The starting design is an 80-residue helical minibinder, and its target is a PIN domain-containing protein from the TACK group.

Starting design: SRRRSSGSGSSSDEDEERKEKITLLLADMFILWLRQNGVSLAEAESLGRKLAARLRRMNLQEVRAVWPAGDFAKILRELQ

Target: MYLFDASAVVNILKRGRASALYQGAVLDLTVYEAFNAVWKELYLLRRIDIDTAHSYVKALSRVFDVLPTFTVRGVESEVLKLAGELGVAFYDGSYVYTAASRGLTLVTDDKG

Structure prediction before any mutation:
């Protein structure tokens, strides 16, 4: 029922809310964004130690083993058009397009 | 676990693989949660192995019931 971006997945793991992932999905893009978020927390922001980072990597790897992973391969032109219409980056258009085309609710934890 | 050849079984193999993936997901999320609640890495990993062992004794439906409940504090009390 839900399509998560990387911020949502990482926050769910941080809060230990396994139930929130139930019947969720992600994009292939989400994989790279999520591991990059761990890299930022460990090396750039230095908010976590190496053992904690490894625990995040293990948990994220399991999330991506279990949750359906969608891709915009084959619909790149449609995504580009939608992103242009909405005035957002291609990355954001990929989430919006996938949520709309598959009837999913997009979930983000962008604390902007 | 006893596998019977009389059943046409490719969906059964997929069910076991899916159960193991969910088992590992729940165990590794539990370990991370324990770490964030001040449990040492060694103890968190030991408790995660106990959770995984418990889940492996269940069938897929039972493991799927644990996931939406999502109550790691209750799980911790049950493992201790």
């Amino acid at each position: 029922m839900y399509l998560f971006d990387a911020s949502a997945v990482v926050n769910i793991l941080k809060r230990g809310r396994a139930s929130a992932l139930y019947q969720g999905a992600v994009l292939d893009l989400t994989v790279y964004e999520a591991f990059n978020a761990v890299w930022k927390e460990l090396y750039l922001l230095r908010r976590i130690d190496i053992d904690t980072a490894h625990s995040y990597v293990k948990a994220l790897s399991r999330v991506f083993d279990v949750l359906p992973t969608f891709t915009v391969r084959g619909v790149e032109s449609e995504v580009l058009k939608l992103a242009g219409e909405l005035g957002v980056a291609f990355y954001d258009g990929s989430y919006v397009y996938t949520a709309a085309s598959r009837g999913l609710t997009l979930v983000t934890d962008d604390k902007g | 676990s006893r596998r019977r050849s009389s059943g046409s079984g490719s969906s059964s193999d997929e069910d076991e693989e899916r159960k193991e993936k969910i088992t590992l997901l729940l165990a590794d999320m539990f370990i991370l949660w324990l770490r964030q609640n001040g449990v040492s890495l060694a103890e968190a990993e030991s408790l995660g192995r106990k959770l995984a062992a418990r889940l492996r004794r269940m069938n897929l439906q039972e493991v799927r019931a644990v996931w939406p409940a999502g109550d790691f504090a209750k799980i911790l009390r049950e493992l201790q």

The binder sits mainly on its first helix. Its K21, I22, L24, L25 and D28 lie along the target's R62 to V66 stretch, with D28 forming a salt bridge to R62. Further along, binder M29, L32 and Q36 cover a patch around target L13 and Y56. From the later helices, binder W67, P68 and F72 reach the surface around target A18 and Y22.

All structures here are computed, as is every verdict on whether a mutation strengthens, weakens or preserves binding; nothing is measured. Each candidate mutates the running best binder and is compared with it.

Problem: Would L24→R likely compromise the binder's hold on the target?

Solution: Unlikely; the predicted hold stays about the same. Leucine and arginine at this helix 1 position both rest against target R62. The mutation brings two positive charges close together, apparently at little net cost. The starting design remains the running best.

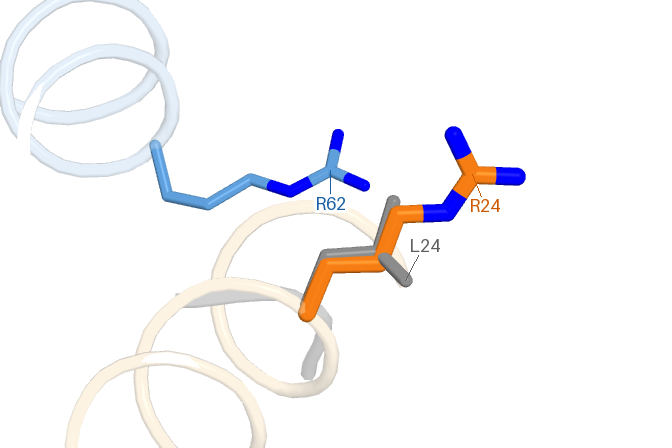
L24→R beside target R62, with the old side chain gray, the new one orange and the target's residues blue. Throughout, dashed lines are the polar contacts of just the one model drawn; the description keeps to bonds found in a majority of the models.

Problem: Is K21→Y a neutral change as far as binding goes?

Solution: No, it is predicted to be highly detrimental and is discarded. The helix 1 lysine lies against target D65, a favorable pairing of charges that tyrosine cannot offer. That loss may matter, but the candidate cannot be placed reliably on the target, so no new contacts confirm it.

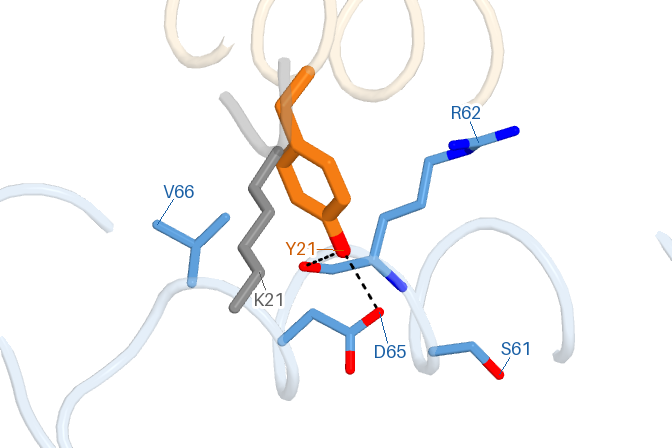
K21→Y with target S61, R62, D65 and V66.

Problem: Does D28→E hurt binding?

Solution: No, predicted binding is essentially unchanged, and D28 stays. The longer glutamate touches target K58, A59 and R62 but gives up the R62 salt bridge, while binder Q36 loses its hydrogen bond to the target's K14 backbone. Broader packing may offset these losses.

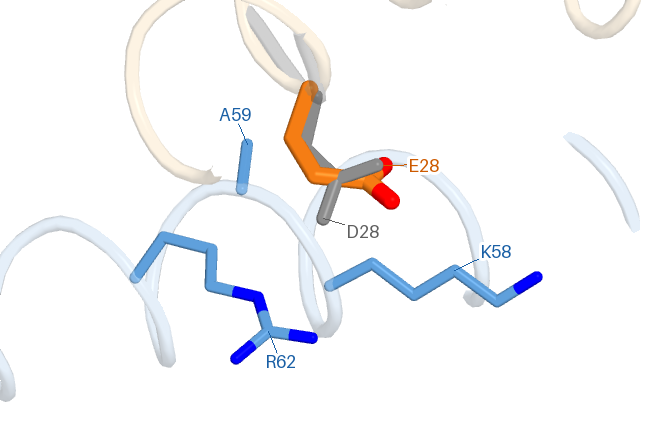
D28→E with target K58, A59 and R62.

Problem: So if I introduce R35→M, does binding go down?

Solution: No, predicted binding goes up. The helix 1 arginine only grazes target D51, T52 and S55, whereas methionine settles against D51, and binder Q36 gains packing on target Y56. A flexible, uncharged side chain may simply fit better, even beside an acid. This candidate becomes the running best.

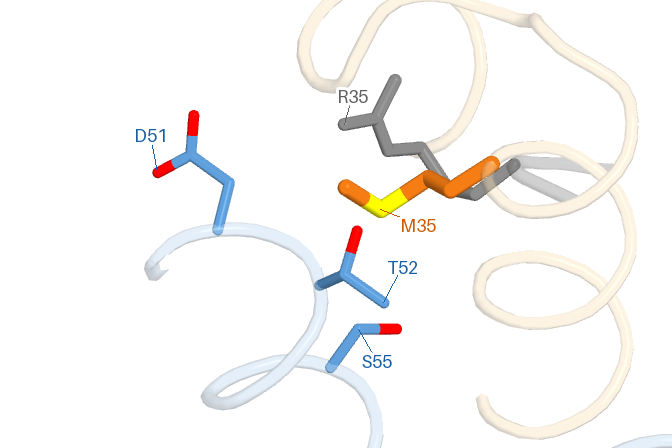
R35→M with target D51, T52 and S55.

Problem: Would L24→Q + L41→Q likely loosen the binder's hold?

Solution: Unlikely; the modelled hold is much the same. Q24 adds a hydrogen bond to its contact with target R62, Q41 in helix 2 meets target D51 as leucine does, and binder M35 picks up target S55. The bond may only repay the cost of shedding water. Neither mutation is kept.

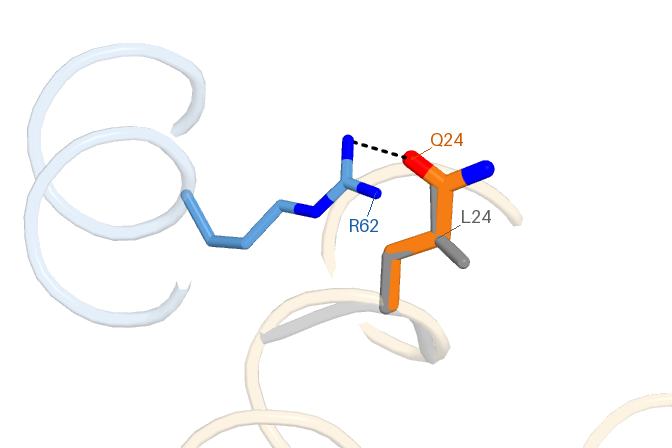
L24→Q with target R62.

Problem: Is R18→W + M29→W neutral for binding?

Solution: Yes, the pair is predicted to be neutral and is set aside. In helix 1, W29 extends methionine's contacts with target L13, A18 and L21 to I12, G16 and R17, and hydrogen-bonds to the L13 backbone. Binder I22 and L32 also gain contacts. However, W18 loses arginine's hydrogen bond to the target's V66 backbone, and binder Q36 and W67 lose their bonds to the target backbone too. Gains and losses plausibly cancel.

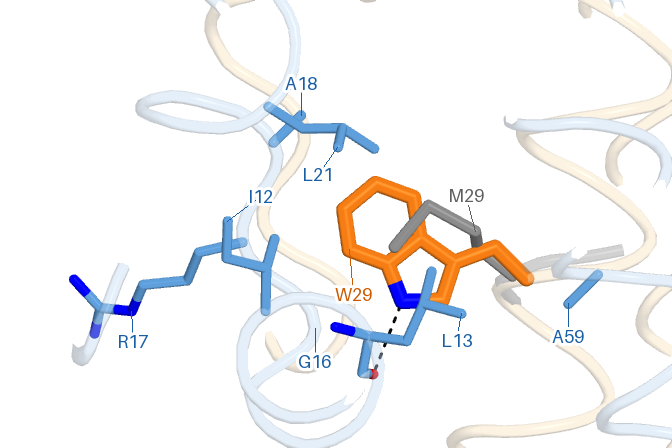
M29→W with target I12, L13, G16, R17, A18, L21 and A59.

Problem: Does G70→P hurt binding?

Solution: Yes, it hurts predicted binding, so glycine stays. This loop residue goes from brushing target G16 to resting on A18, and binder P68 gains a backbone hydrogen bond with target S19. But binder W67 loses both its packing and its hydrogen bond at A18, and binder Q36 loses packing on target Y56. The rigid proline probably reshapes the loop at W67's expense.

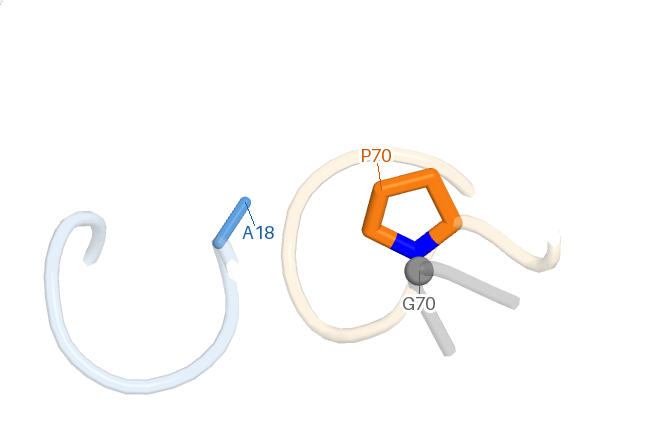
G70→P with target A18.

Problem: If I introduce R64→E, does binding drop?

Solution: No, computed binding rises, and the mutation joins the running best. The helix 3 arginine has no lasting target contact, and glutamate only skims target Y22, so contacts do not explain the gain. A negative charge might better suit a target surface rich in lysine and arginine.

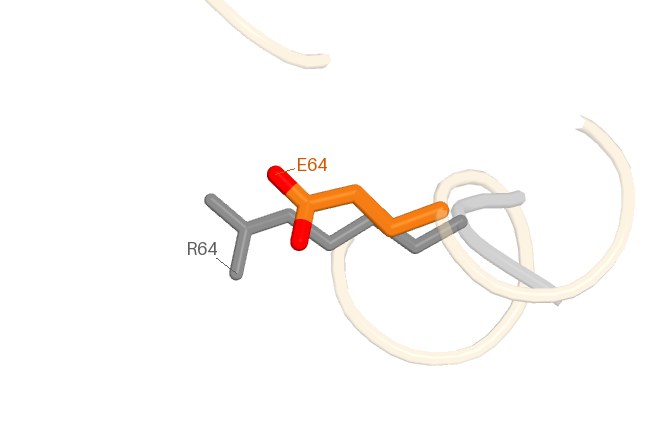
R64→E, with no target residue near enough to draw.

Problem: Would Q36→N + P68→K likely compromise the hold?

Solution: Unlikely; the hold is predicted to tighten, and both mutations carry forward. The shorter N36 keeps the hydrogen bond to target Y56 but loses packing there and all contact with target K14. In helix 3, K68 lies against target Y22 as proline does. These contacts show no clear cause, and this candidate alone cannot separate the two mutations.

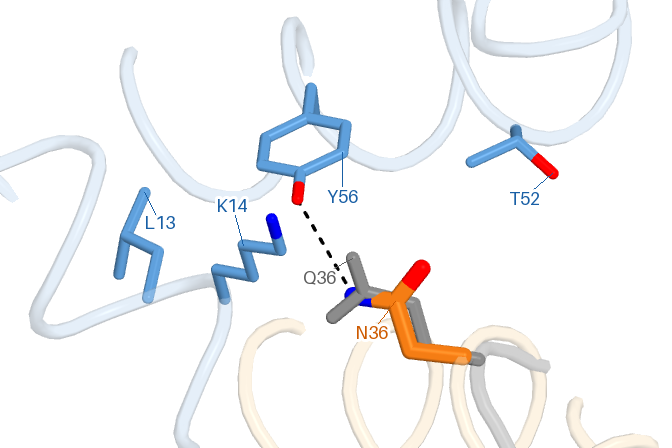
Q36→N with target L13, K14, T52 and Y56.

Problem: Is L41→R a neutral change?

Solution: Yes, it is computed to be neutral. Arginine keeps leucine's contact with target D51 and adds a salt bridge, while binder M35 gains target S55. Water competes strongly for charged groups, which may explain why the bridge earns so little. L41 stays.

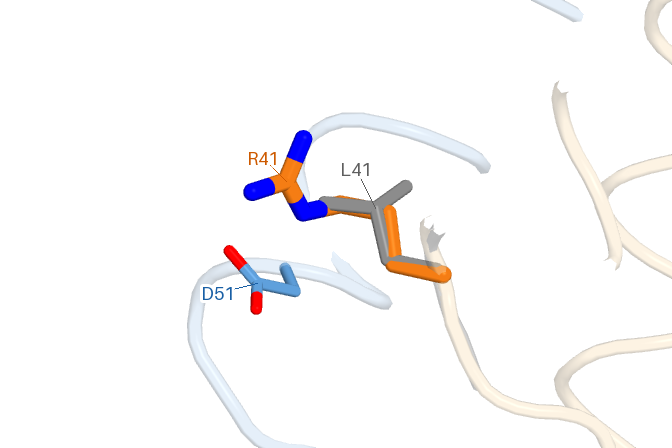
L41→R with target D51.

Problem: Does I22→Q weaken binding?

Solution: No, expected binding hardly moves. In the running best, this helix 1 isoleucine only grazes target V66, and glutamine does likewise, suggesting a peripheral position. Binder E64 gains packing on target Y22, but the mutation is not kept.

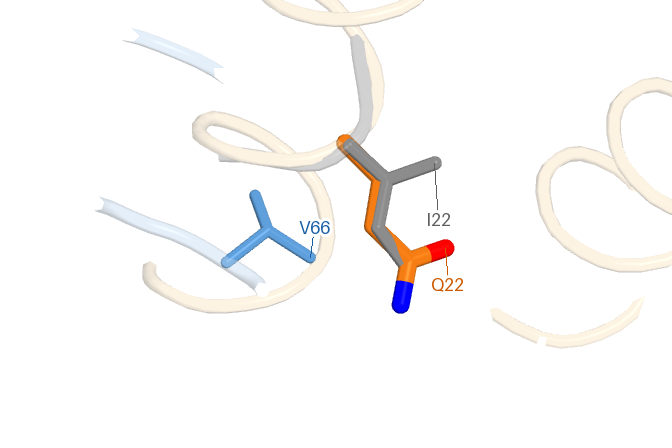
I22→Q with target V66.

Problem: So if I introduce L25→A, does binding go down?

Solution: No, it is predicted to hold steady. Alanine retains target R62 but no longer reaches V63 or V66. Binder M29 trades target L21 for V63, and binder D28 and L32 gain target A59, so neighbors may compensate for the smaller side chain. L25 stays.

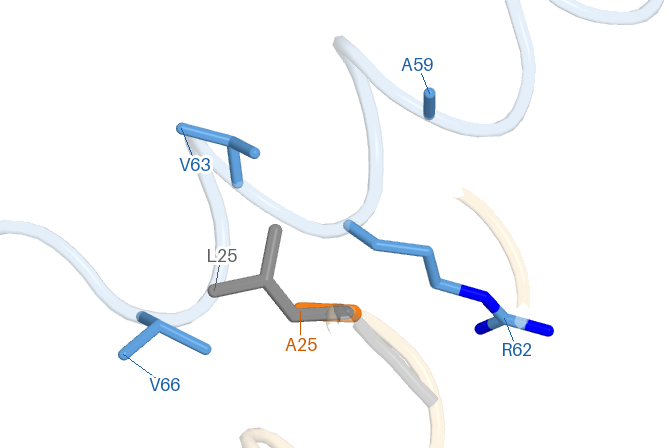
L25→A with target A59, R62, V63 and V66.

Problem: Would N36→Q likely weaken the binder's grip?

Solution: Unlikely; the predicted grip is about the same, and N36 stays. Restoring glutamine recovers packing on target K14 and Y56 and the K14 backbone hydrogen bond, while both amides bond to Y56. Since this reversal costs nothing evident, P68→K probably accounts for the earlier pair's gain.

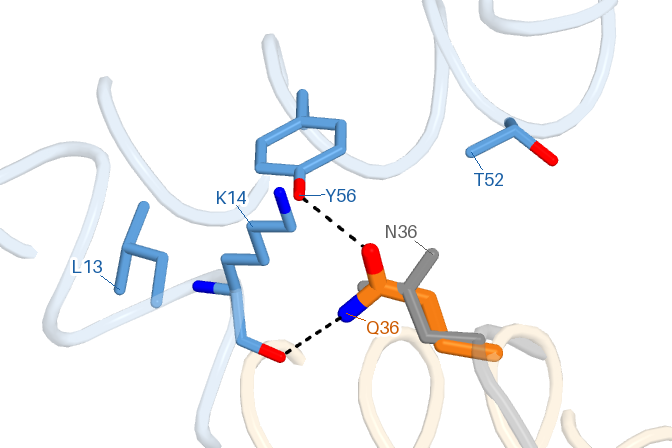
N36→Q with target L13, K14, T52 and Y56.

Problem: Is I31→D neutral as far as binding goes?

Solution: Yes, it is predicted to be neutral. Isoleucine and aspartate at this helix 1 site both make only glancing contact with target S55, probably too little for their different chemistry to matter. I31 stays.

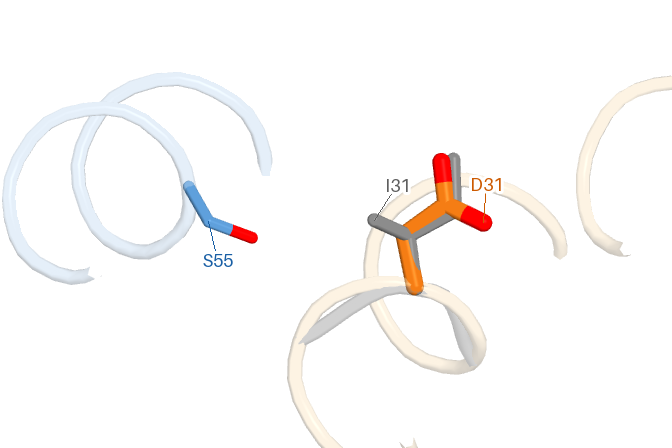
I31→D with target S55.

Problem: Does M29→I hurt binding?

Solution: No, modelled binding is essentially unchanged. The shorter, branched isoleucine loses target L21 but still covers L13 and A18, which seems to be enough for this hydrophobic patch. M29 stays.

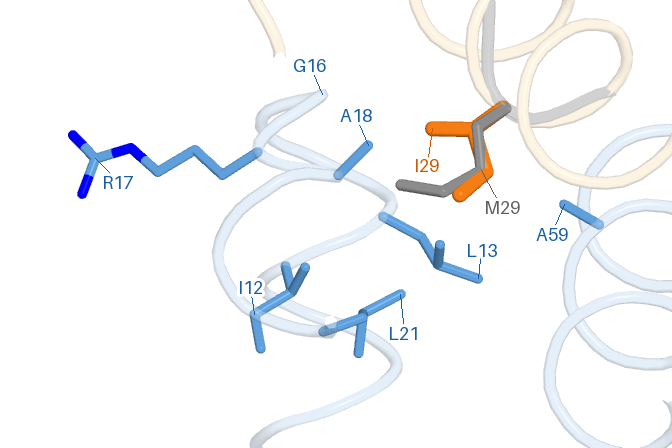
M29→I with target I12, L13, G16, R17, A18, L21 and A59.

Problem: If I introduce L24→Y + E45→D, does binding fall?

Solution: No, it is expected to stay level. Tyrosine leans on target R62 as leucine does, and shortening the helix 2 acid removes only a faint contact with target K58. The interface changes little, and neither mutation is kept.

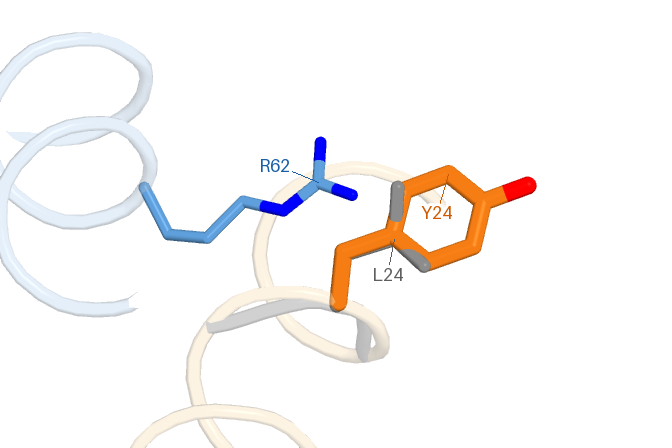
L24→Y with target R62.

Problem: Would L24→R likely compromise the hold of the current running best?

Solution: Unlikely; the computed hold again stays about the same. Arginine takes over leucine's contact with target R62 despite their like charges, suggesting that this position remains tolerant. L24 stays.

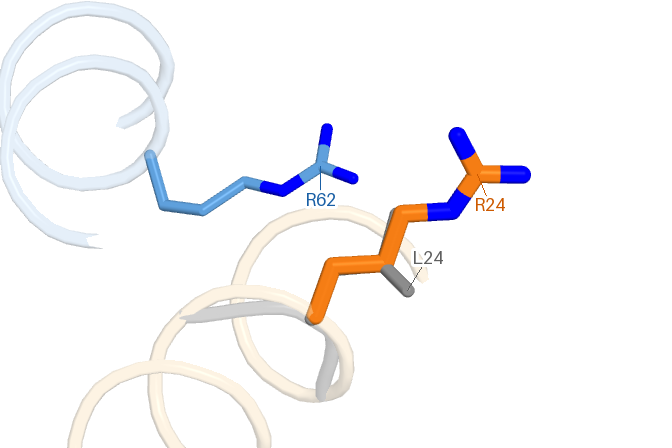
L24→R with target R62.

Problem: Is W33→Y a neutral change?

Solution: Yes, predicted binding is about the same. Either helix 1 aromatic lies against target G16, and with tyrosine, binder N36 gains a hydrogen bond to the target's K14 backbone. The smaller ring seems sufficient to cover the glycine. W33 stays.

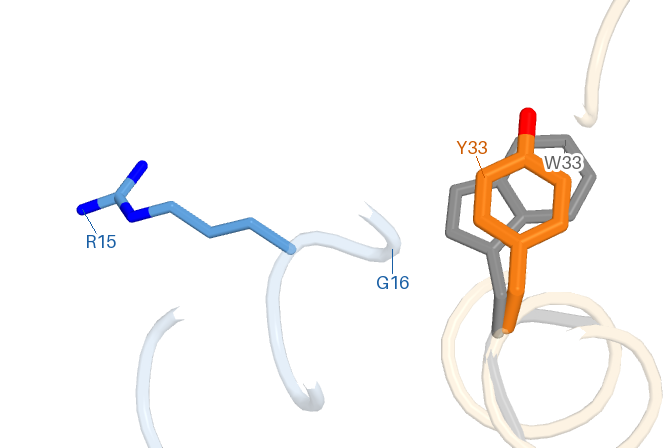
W33→Y with target R15 and G16.

The best design overall carries R35→M + Q36→N + R64→E + P68→K. It is predicted to bind far better than the starting design, with a confidently modelled interface.

Final design: SRRRSSGSGSSSDEDEERKEKITLLLADMFILWLMNNGVSLAEAESLGRKLAARLRRMNLQEVEAVWKAGDFAKILRELQ

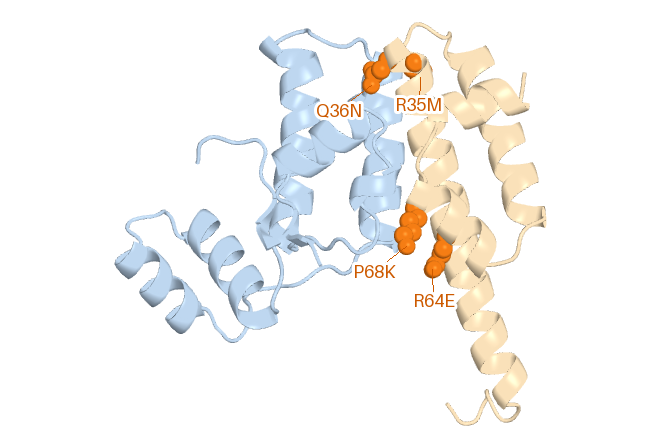
The whole final complex, with the target pale blue, the binder pale orange and side chains that differ from the start as orange spheres.

For this target, the predictions favor a helix that lays hydrophobic side chains, here L25, M29 and L32, across target L13, A18, Y56, V63 and V66. Size is negotiable, since position 25 accepts alanine and position 29 isoleucine. Aromatics complete the interface: binder W33 and F72 cover target G16, while W67 spans target A18, L21, Y22, V66 and L67 and hydrogen-bonds to the A18 backbone.

Around that core, the favored binder has an acid at 28 near target R62, methionine rather than arginine at 35 against target D51, and either amide at 36 bonding to target Y56. Near target Y22, the predictions prefer glutamate at 64 and probably lysine at 68. Binder positions 22, 24, 31 and 41 tolerate polar replacements, though an extra hydrogen bond at 24 or salt bridge at 41 brings no evident gain. The changes to avoid, by these predictions, are tyrosine in place of binder K21 and a loop proline at 70, which appears to pull W67 away from target A18.